# Designing a nanobody against a DUF4258 protein

The target is a DUF4258 domain-containing protein from Spirosomataceae.

Target sequence: MANRSHFKFSTHALEQMFIREISAEEIMEVIYDPDAIYKEENEHLIYQKVLTRNGADFLYRVFVNPDKIPNLIKTAYRTSKINKYL

Starting nanobody, numbered sequentially along the chain: QVQLVESGGGLVQAGGSLRLSCAASGFTLSSYAAWWYRQAPGKEREWVAAINDEGSYSWYADSVKGRFTISRDNAKNTVYLQMNSLKPEDTAVYYCNVVSLYSEEKYKEYWGQGTQVTVSA

The two are predicted to dock like this:
């Protein structure tokens, strides 16, 4: 039986995580315990969660293609502009 | 018993080379992405290199590009870091970190205990 709860990092997501210094642990925190999940017009998903880094809060946004098995993490970023995405 | 163990560190003169290994036992690395980190005394841990689960793509910190190569051999259940043209500023404890998203409950993540690399002038 296929396990649909699993995720995989795309090559682009790994690159962005390294460039933006986003840890795998931070990605997993967002994915497995999100504050919210939004659906884009193309049916892809945005998992988001506020996490504290070095004493400051950031909104982490993780972009997922759920049509892939395992679900594909496309990219991620964090932003201090938290209210923009609530 | 599940273990991730780094080896291959040591003392080397500037300009020398070392090859670090990160070997898994009790689980299979083929579905894991892997990172090497390093931490010098009194400094924050920094990312060094990363490789995807298939081994087809890799990334490097600017400070090590052209000198370090991350690789993997899934048949040997091991990730490597080849370090060439070593500099005193490469002196640190090097850590291997592996993460898989293949889990019904939570992600699986393992860290090694670290291996010391010391580069003398």
């Amino acid at each position: 039986m296929a396990n649909r709860s699993h995720f995989k990092f795309s090559t682009h997501a790994l690159e962005q995580m390294f460039i933006r210094e986003i840890s795998a642990e931070e990605i997993m925190e967002v994915i497995y315990d999100p504050d919210a999940i939004y659906k884009e017009e193309n049916e892809h998903l945005i998992y988001q969660k506020v996490l504290t880094r070095n004493g400051a809060d950031f909104l982490y946004r993780v972009f997922v293609n759920p049509d892939k098995i395992p679900n594909l993490i496309k990219t991620a970023y964090r932003t201090s502009k938290i209210n923009k995405y609530l | 018993q599940v273990q991730l163990v780094e080896s291959g560190g040591g003392l080397v003169q500037a300009g020398g080379s070392l090859r670090l290994s990160c070997a898994a036992s009790g689980f299979t690395l083929s579905s894991y992405a892997a990172w090497w980190y390093r931490q010098a005394p009194g400094k924050e841990r920094e990312w060094v290199a990363a490789i995807n689960d298939e081994g087809s793509y890799s990334w490097y910190a600017d400070s090590v590009k052209g000198r370090f190569t991350i690789s993997r051999d899934n048949a040997k259940n091991t990730v490597y870091l080849q370090m060439n043209s070593l500099k005193p500023e490469d002196t640190a404890v090097y850590y291997c970190n592996v993460v898989s998203l293949y889990s019904e409950e939570k992600y699986k993540e393992y860290w090694g205990q670290g291996t010391q690399v010391t580069v003398s002038a």

All structures and outcomes here are model predictions, not experimental measurements.

## CDR1 and the CDR3 loop

Step 1: what do W35I and Y102N do to the starting design, our first reference? Trp35 rests on target Leu14, Met17 and Ala24, while Tyr102 lies against target His6 with a backbone hydrogen bond.

Result: The variant ranks lower, with no reliable binding pose. Losing aromatic surface at either position could be responsible.

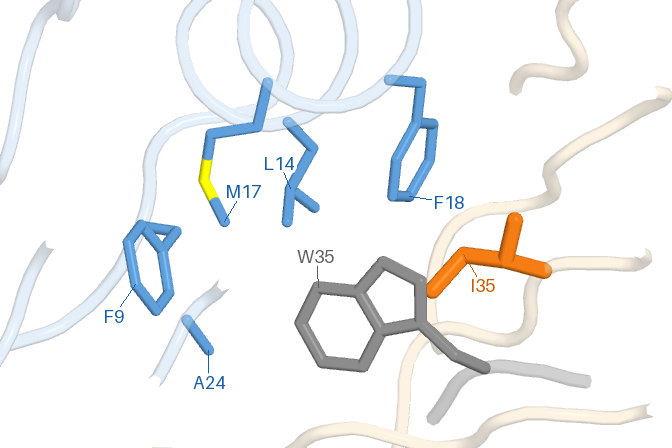
W35I near target Leu14, Met17 and Ala24, with the old side chain gray, the new one orange and target residues blue. Only one of the repeated predictions is pictured each time, with dashes for its possible hydrogen bonds; a bond that most other predictions lack is treated as absent in the text.

Step 2: how do L101K, Y102F and S103P fare? Leu101 contacts target Phe7, Lys8, Phe9, Met28 and Ile73. Tyr102 meets target His6, and Ser103 makes a backbone hydrogen bond to target Ser5.

Result: They are predicted to diminish binding, and the pose is uncertain. Lysine probably suits this mostly greasy patch poorly.

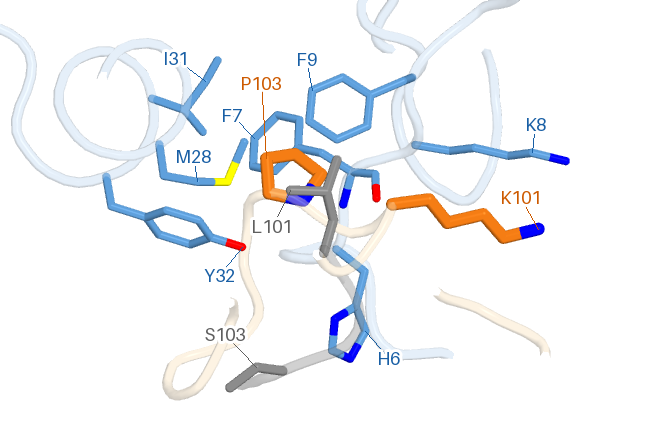
L101K and S103P overlaid on the reference pose, near target Phe7, Phe9 and Met28.

Step 3: what if Y102F and S103P come with Y57F instead? Tyr57, in CDR2, leans on target Thr11.

Result: This also comes out behind, without a dependable pose. Both tyrosines lose a hydroxyl and proline restricts the backbone, but the effects cannot be separated.

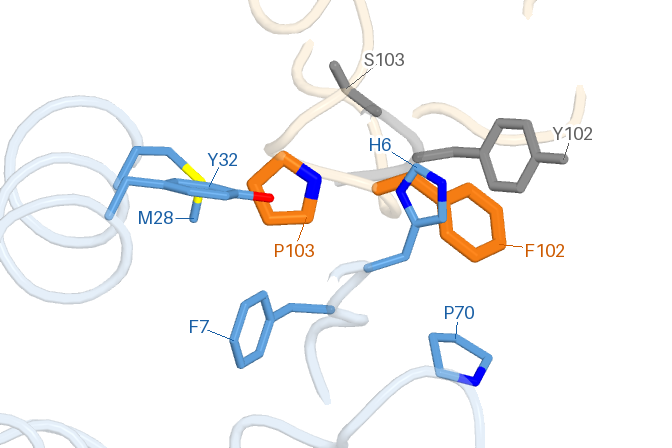
Y102F and S103P overlaid on the reference pose, near target His6 and Phe7.

Step 4: what about Y102F, S103K and K106R? Tyr102 and Ser103 meet target His6 and Ser5, while Lys106 only grazes target Tyr32.

Result: The set is computed to be unfavorable, and its placement is unresolved. Lys103 may be unwelcome near the target's basic N-terminal stretch.

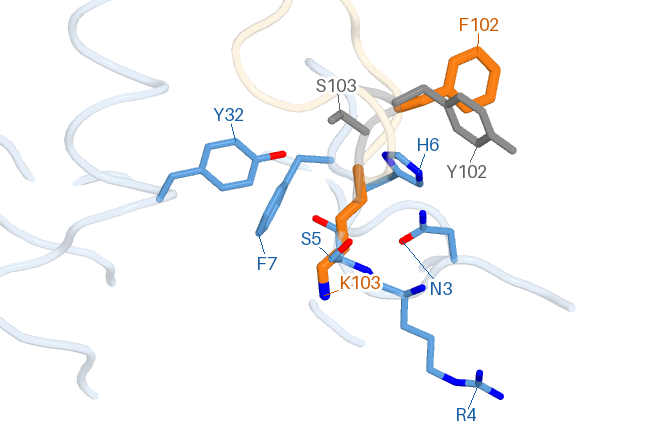
Y102F and S103K overlaid on the reference pose, near target Arg4, Ser5 and His6.

## CDR2 and the middle of CDR3

Step 5: how does CDR2 respond to E54K and W59L? Glu54 forms a salt bridge with target Lys8, and Trp59 covers target Thr11, Leu14, Glu15 and Phe18.

Result: The pair ranks lower, and the model cannot dock it with confidence. Reversing the charge and shrinking the broad ring are both plausible costs.

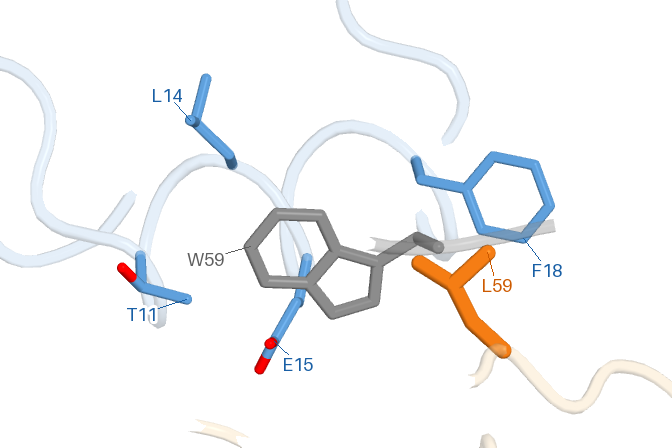
W59L beside target Thr11, Leu14, Glu15 and Phe18.

Step 6: what happens with S103I, E104T and E105D? Ser103 and Glu104 hydrogen-bond to target Ser5 and Asn3, respectively, and Glu105 brushes target Tyr32.

Result: They are predicted to boost binding greatly, and this becomes the reference. Ile103 pairs its backbone with target Phe7 and nestles among target Phe7, Phe9, Met28, Ile31 and Tyr32. Thr104 touches target Ser5 and makes a backbone hydrogen bond to Tyr32, which Asp105 just skims.

Elsewhere, Ala33 gains target Leu14, and Trp35 and Ala50 gain target Phe18, while Glu54 loses its salt bridge. Filling a hydrophobic pocket beside a paired strand is the likeliest benefit, though three mutations share the credit.

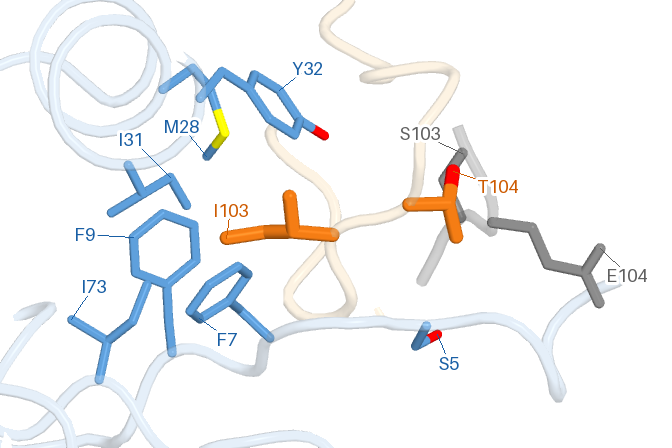
S103I and E104T near target Phe7, Phe9, Met28 and Tyr32, with the old binder overlaid on the new pose.

Step 7: what follows from A50G, S100A and Y102S? Ala50 touches target Phe18, and Ser100 grazes target Phe9. Tyr102 now lies on target Lys8 and Pro70, hydrogen-bonding to the lysine.

Result: The variant comes out behind. Gly50 and Ser102 keep only faint contacts, Ala100 adds little, and Ile103 loses target Ile31. Thinner packing probably explains it.

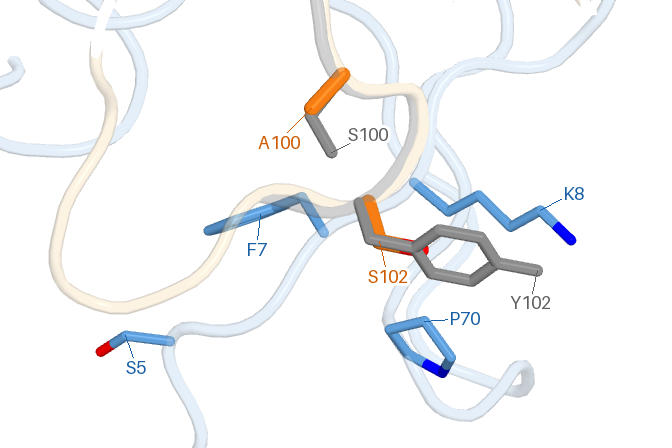
Y102S and S100A near target Phe7, Lys8 and Pro70.

Step 8: and A50N, V99P and Y102F? Ala50 meets target Phe18, Val99 meets target Ala24, and Tyr102 meets target Lys8 and Pro70.

Result: These are predicted to destabilize the complex severely, leaving no trustworthy pose. Proline may distort the base of CDR3, or asparagine may crowd the target's Phe18.

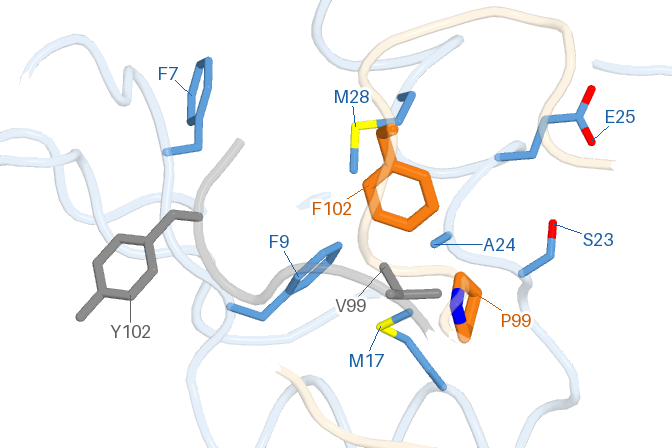
Y102F and V99P overlaid on the reference pose, near target Phe7, Phe9 and Ala24.

## The flanks of CDR3

Step 9: what do the larger side chains of V99I and Y107W do? Val99 sits on target Ala24, and Tyr107 on target Met28.

Result: The pair ranks higher and becomes the reference. Both contacts survive, while Ile99 also reaches target Phe9 and Trp107 reaches target Ala24. The added bulk seems to cover this hydrophobic surface more fully.

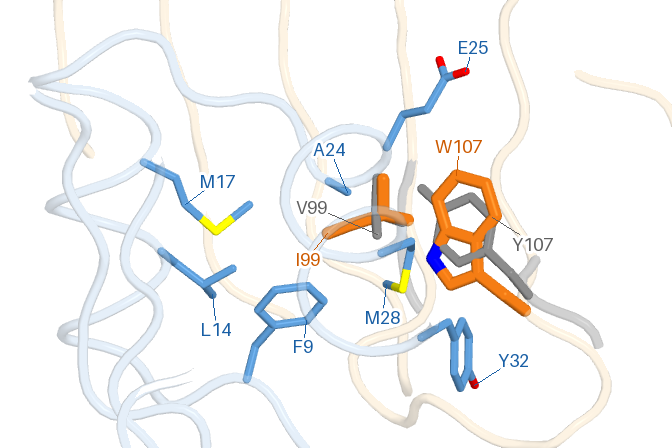
Y107W and V99I against target Phe9, Ala24 and Met28.

Step 10: how do W35I, T104V and W107L compare? Trp35 contacts target Leu14, and Trp107 spans target Ala24 and Met28. Thr104 touches target His6 and makes a backbone hydrogen bond to target Tyr32.

Result: They are computed to be unfavorable. Ile35 shifts to target Phe18, Leu107 trades target Met28 for Glu25, and Val104 loses the hydrogen bond. Framework Trp47 also leaves target Glu21 and Ile22, suggesting that smaller side chains loosen the wider fit.

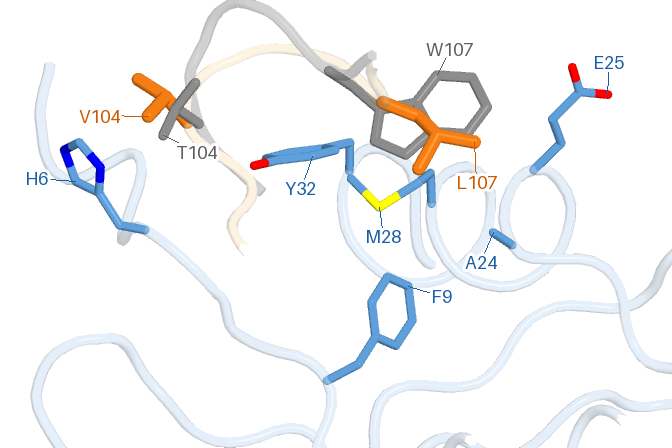
W107L and T104V near target His6, Ala24, Glu25 and Met28.

## The strand contact and the target helix

Step 11: what comes of E54D, I103V and T104D? Glu54 has no lasting contact, Ile103 fills the pocket by target Phe7, and Thr104 meets target His6 and Tyr32.

Result: The ranking is essentially unchanged, so the reference stays. Val103 loses target Ile31 but pairs with the backbones of target His6 and Phe7, and Asp104 keeps the backbone bond to target Tyr32. Valine, also beta-branched, appears an adequate substitute.

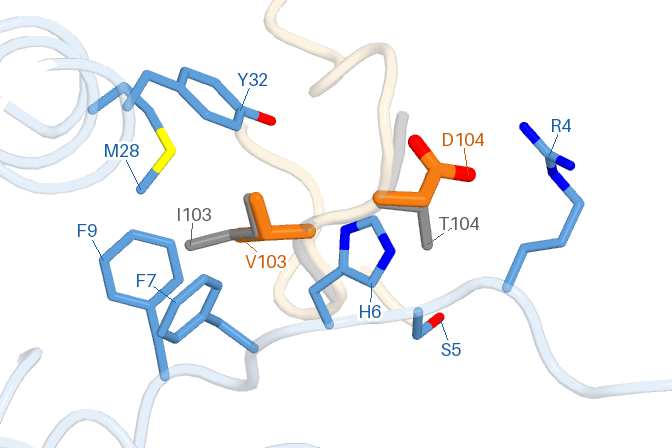
I103V and T104D near target His6, Phe7, Phe9 and Tyr32.

Step 12: what is the effect of N52F, L101V and I103F? Asn52 skims target Thr11 and Leu14. Leu101 now pairs its backbone with target Phe9 and touches Leu14, and Ile103 occupies the pocket.

Result: The variant ranks far lower. Phe52 presses on target Thr11 and Leu14, Val101 loses the backbone pairing, and Phe103 exchanges target Ile31 and Tyr32 for Ile73. Ala33, Ala50 and Trp59 all lose contacts with the target helix, so the new rings may be prying the surfaces apart.

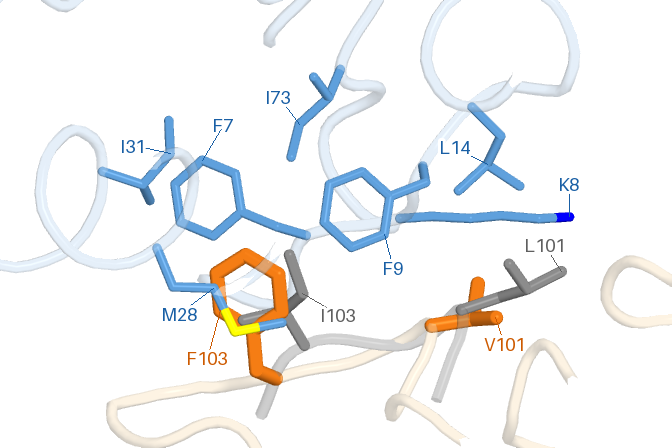
I103F and L101V near target Phe7, Phe9, Met28 and Ile73.

Step 13: where do W35M, L101S and T104M lead? Trp35 and Leu101 both touch target Leu14, and Thr104 touches target His6.

Result: They are predicted to diminish binding sharply. Met35 moves to target Phe18, Ser101 keeps only its backbone pairing, and Met104 turns to target Arg4 and Ser5. Trp47 again loses target Glu21 and Ile22. Uncovering the target's Leu14 may contribute.

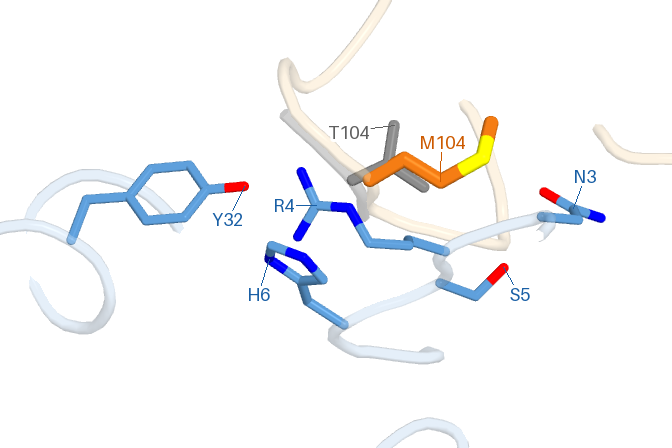
T104M near target Arg4, Ser5, His6 and Tyr32.

Step 14: what about W59Y with T104V? Trp59 lies along the target helix from Thr11 to Phe18, and Thr104 meets target His6 and Tyr32.

Result: The pair comes out far behind, with no convincing pose. Tyrosine may be too small to replace the indole, although Val104 has also appeared in a lower-ranked variant.

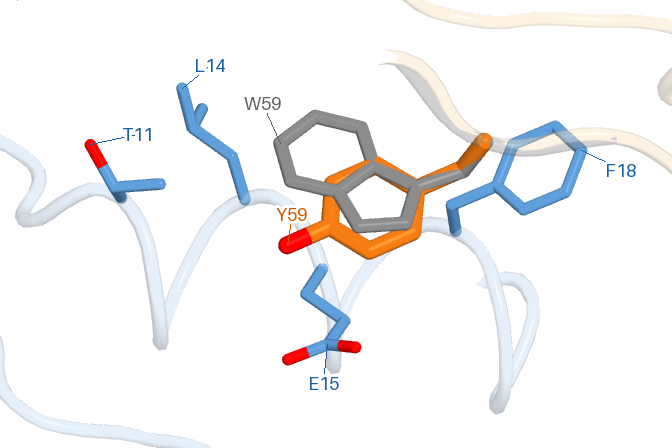
W59Y overlaid on the reference pose, beside target Thr11, Leu14, Glu15 and Phe18.

Step 15: how do S100P, L101V and K106N play out? Ser100 grazes target Phe9, Leu101 pairs with that residue's backbone and touches target Leu14, and Lys106 has no steady partner.

Result: They are predicted to stabilize the complex and are carried into the reference. Val101 keeps the pairing but gives up target Leu14, Pro100 still grazes target Phe9, and Asn106 stays free. Asn52 gains a hydrogen bond to target Thr11, while Thr104 leaves target His6.

These contacts explain little. Proline and valine may help preshape the loop; since Val101 also featured in step 12, its context seems to matter.

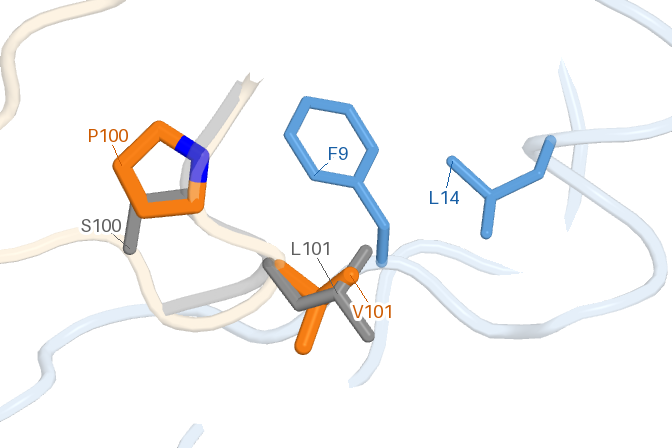
L101V and S100P near target Phe9 and Leu14.

## Across the three CDRs

Step 16: what do W35Y, W59Q and I103V change? Trp35 now covers target Leu14, Met17 and Phe18, Trp59 lines the same helix, and Ile103 holds the pocket.

Result: The set is computed to be strongly unfavorable. The pose shifts, Tyr35 and Gln59 largely disengage, and Trp47 loses target Glu21, Ile22 and Ser23. Val103 stays in the pocket and was tolerated in step 11, which points toward the lost tryptophans.

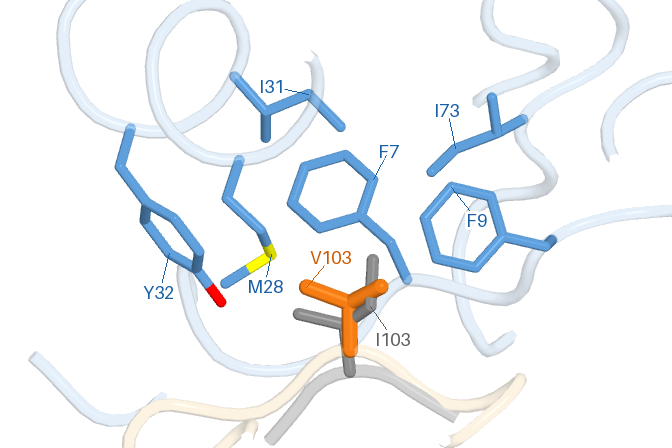
I103V among target Phe7, Phe9, Met28 and Tyr32.

Step 17: what if I103V comes with I99T and Y102L? Ile99 touches target Phe9 and Ala24, and Tyr102 touches target Ser5, Lys8 and Pro70.

Result: The variant comes out about level, and the reference is kept. Thr99 only brushes target Ala24, Leu102 retains just target Lys8, and Val103 loses target Ile31 and the His6 pairing. The lost contacts apparently matter little in this setting.

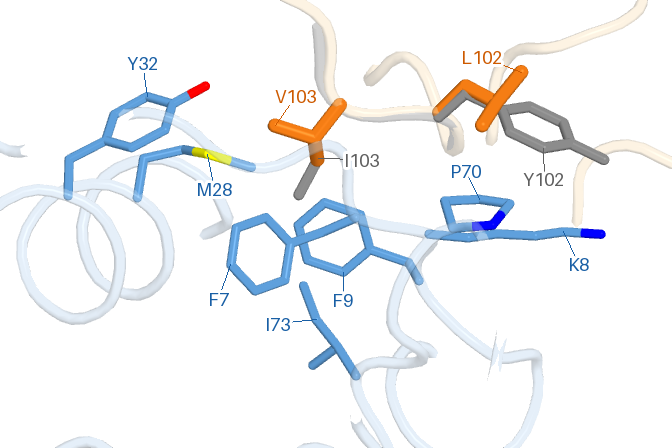
I103V and Y102L near target Phe7, Lys8, Phe9 and Pro70.

Step 18: how do A33G, P100S and D105G fare? Ala33 touches target Leu14, Pro100 grazes target Phe9, and Asp105 now hydrogen-bonds to target His6.

Result: They rank much lower. Gly33 loses its contact, Gly105 loses its hydrogen bond, and Ile99 slips off target Phe9. All three mutations add backbone freedom, which may compound those losses.

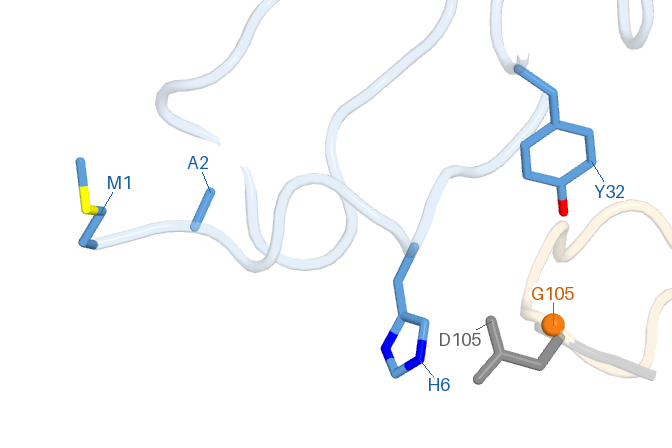
D105G near target His6 and Tyr32.

## What this target wants

The best design comes from step 15 and ranks far above the start, with a confidently predicted interface. It carries V99I, S100P, L101V, S103I, E104T, E105D, K106N and Y107W.

Final sequence: QVQLVESGGGLVQAGGSLRLSCAASGFTLSSYAAWWYRQAPGKEREWVAAINDEGSYSWYADSVKGRFTISRDNAKNTVYLQMNSLKPEDTAVYYCNVIPVYITDNWKEYWGQGTQVTVSA

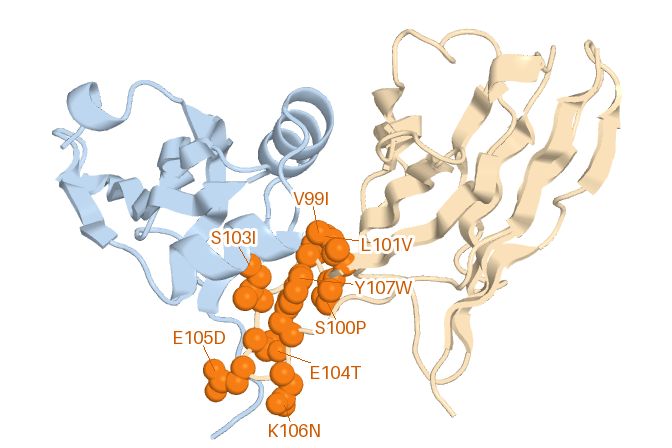
The final complex, with the target pale blue, the binder pale orange and side chains that differ from the start as orange spheres.

The predictions favor a CDR3 that pairs with the target strand, through binder position 101 at Phe9 and position 103 at His6 and Phe7. Position 103 suits isoleucine or valine, which fit against target Phe7, Phe9 and Met28. Ile99 and Trp107 extend that hydrophobic cover to target Ala24, and Pro100 with Val101 may steady the loop. Binder positions 54, 102 and 104 allow some variation.

Around target Leu14 and Phe18, the predictions favor broad aromatic surfaces from Trp35 and Trp59, supported by framework Trp47 and the small Ala33 and Ala50. Every variant replacing Trp35 or Trp59 ranks lower. They also argue against added glycines, proline at 99 or 103, lysine at 101 or 103, and phenylalanine at 52 or 103, although each was tried only alongside other mutations.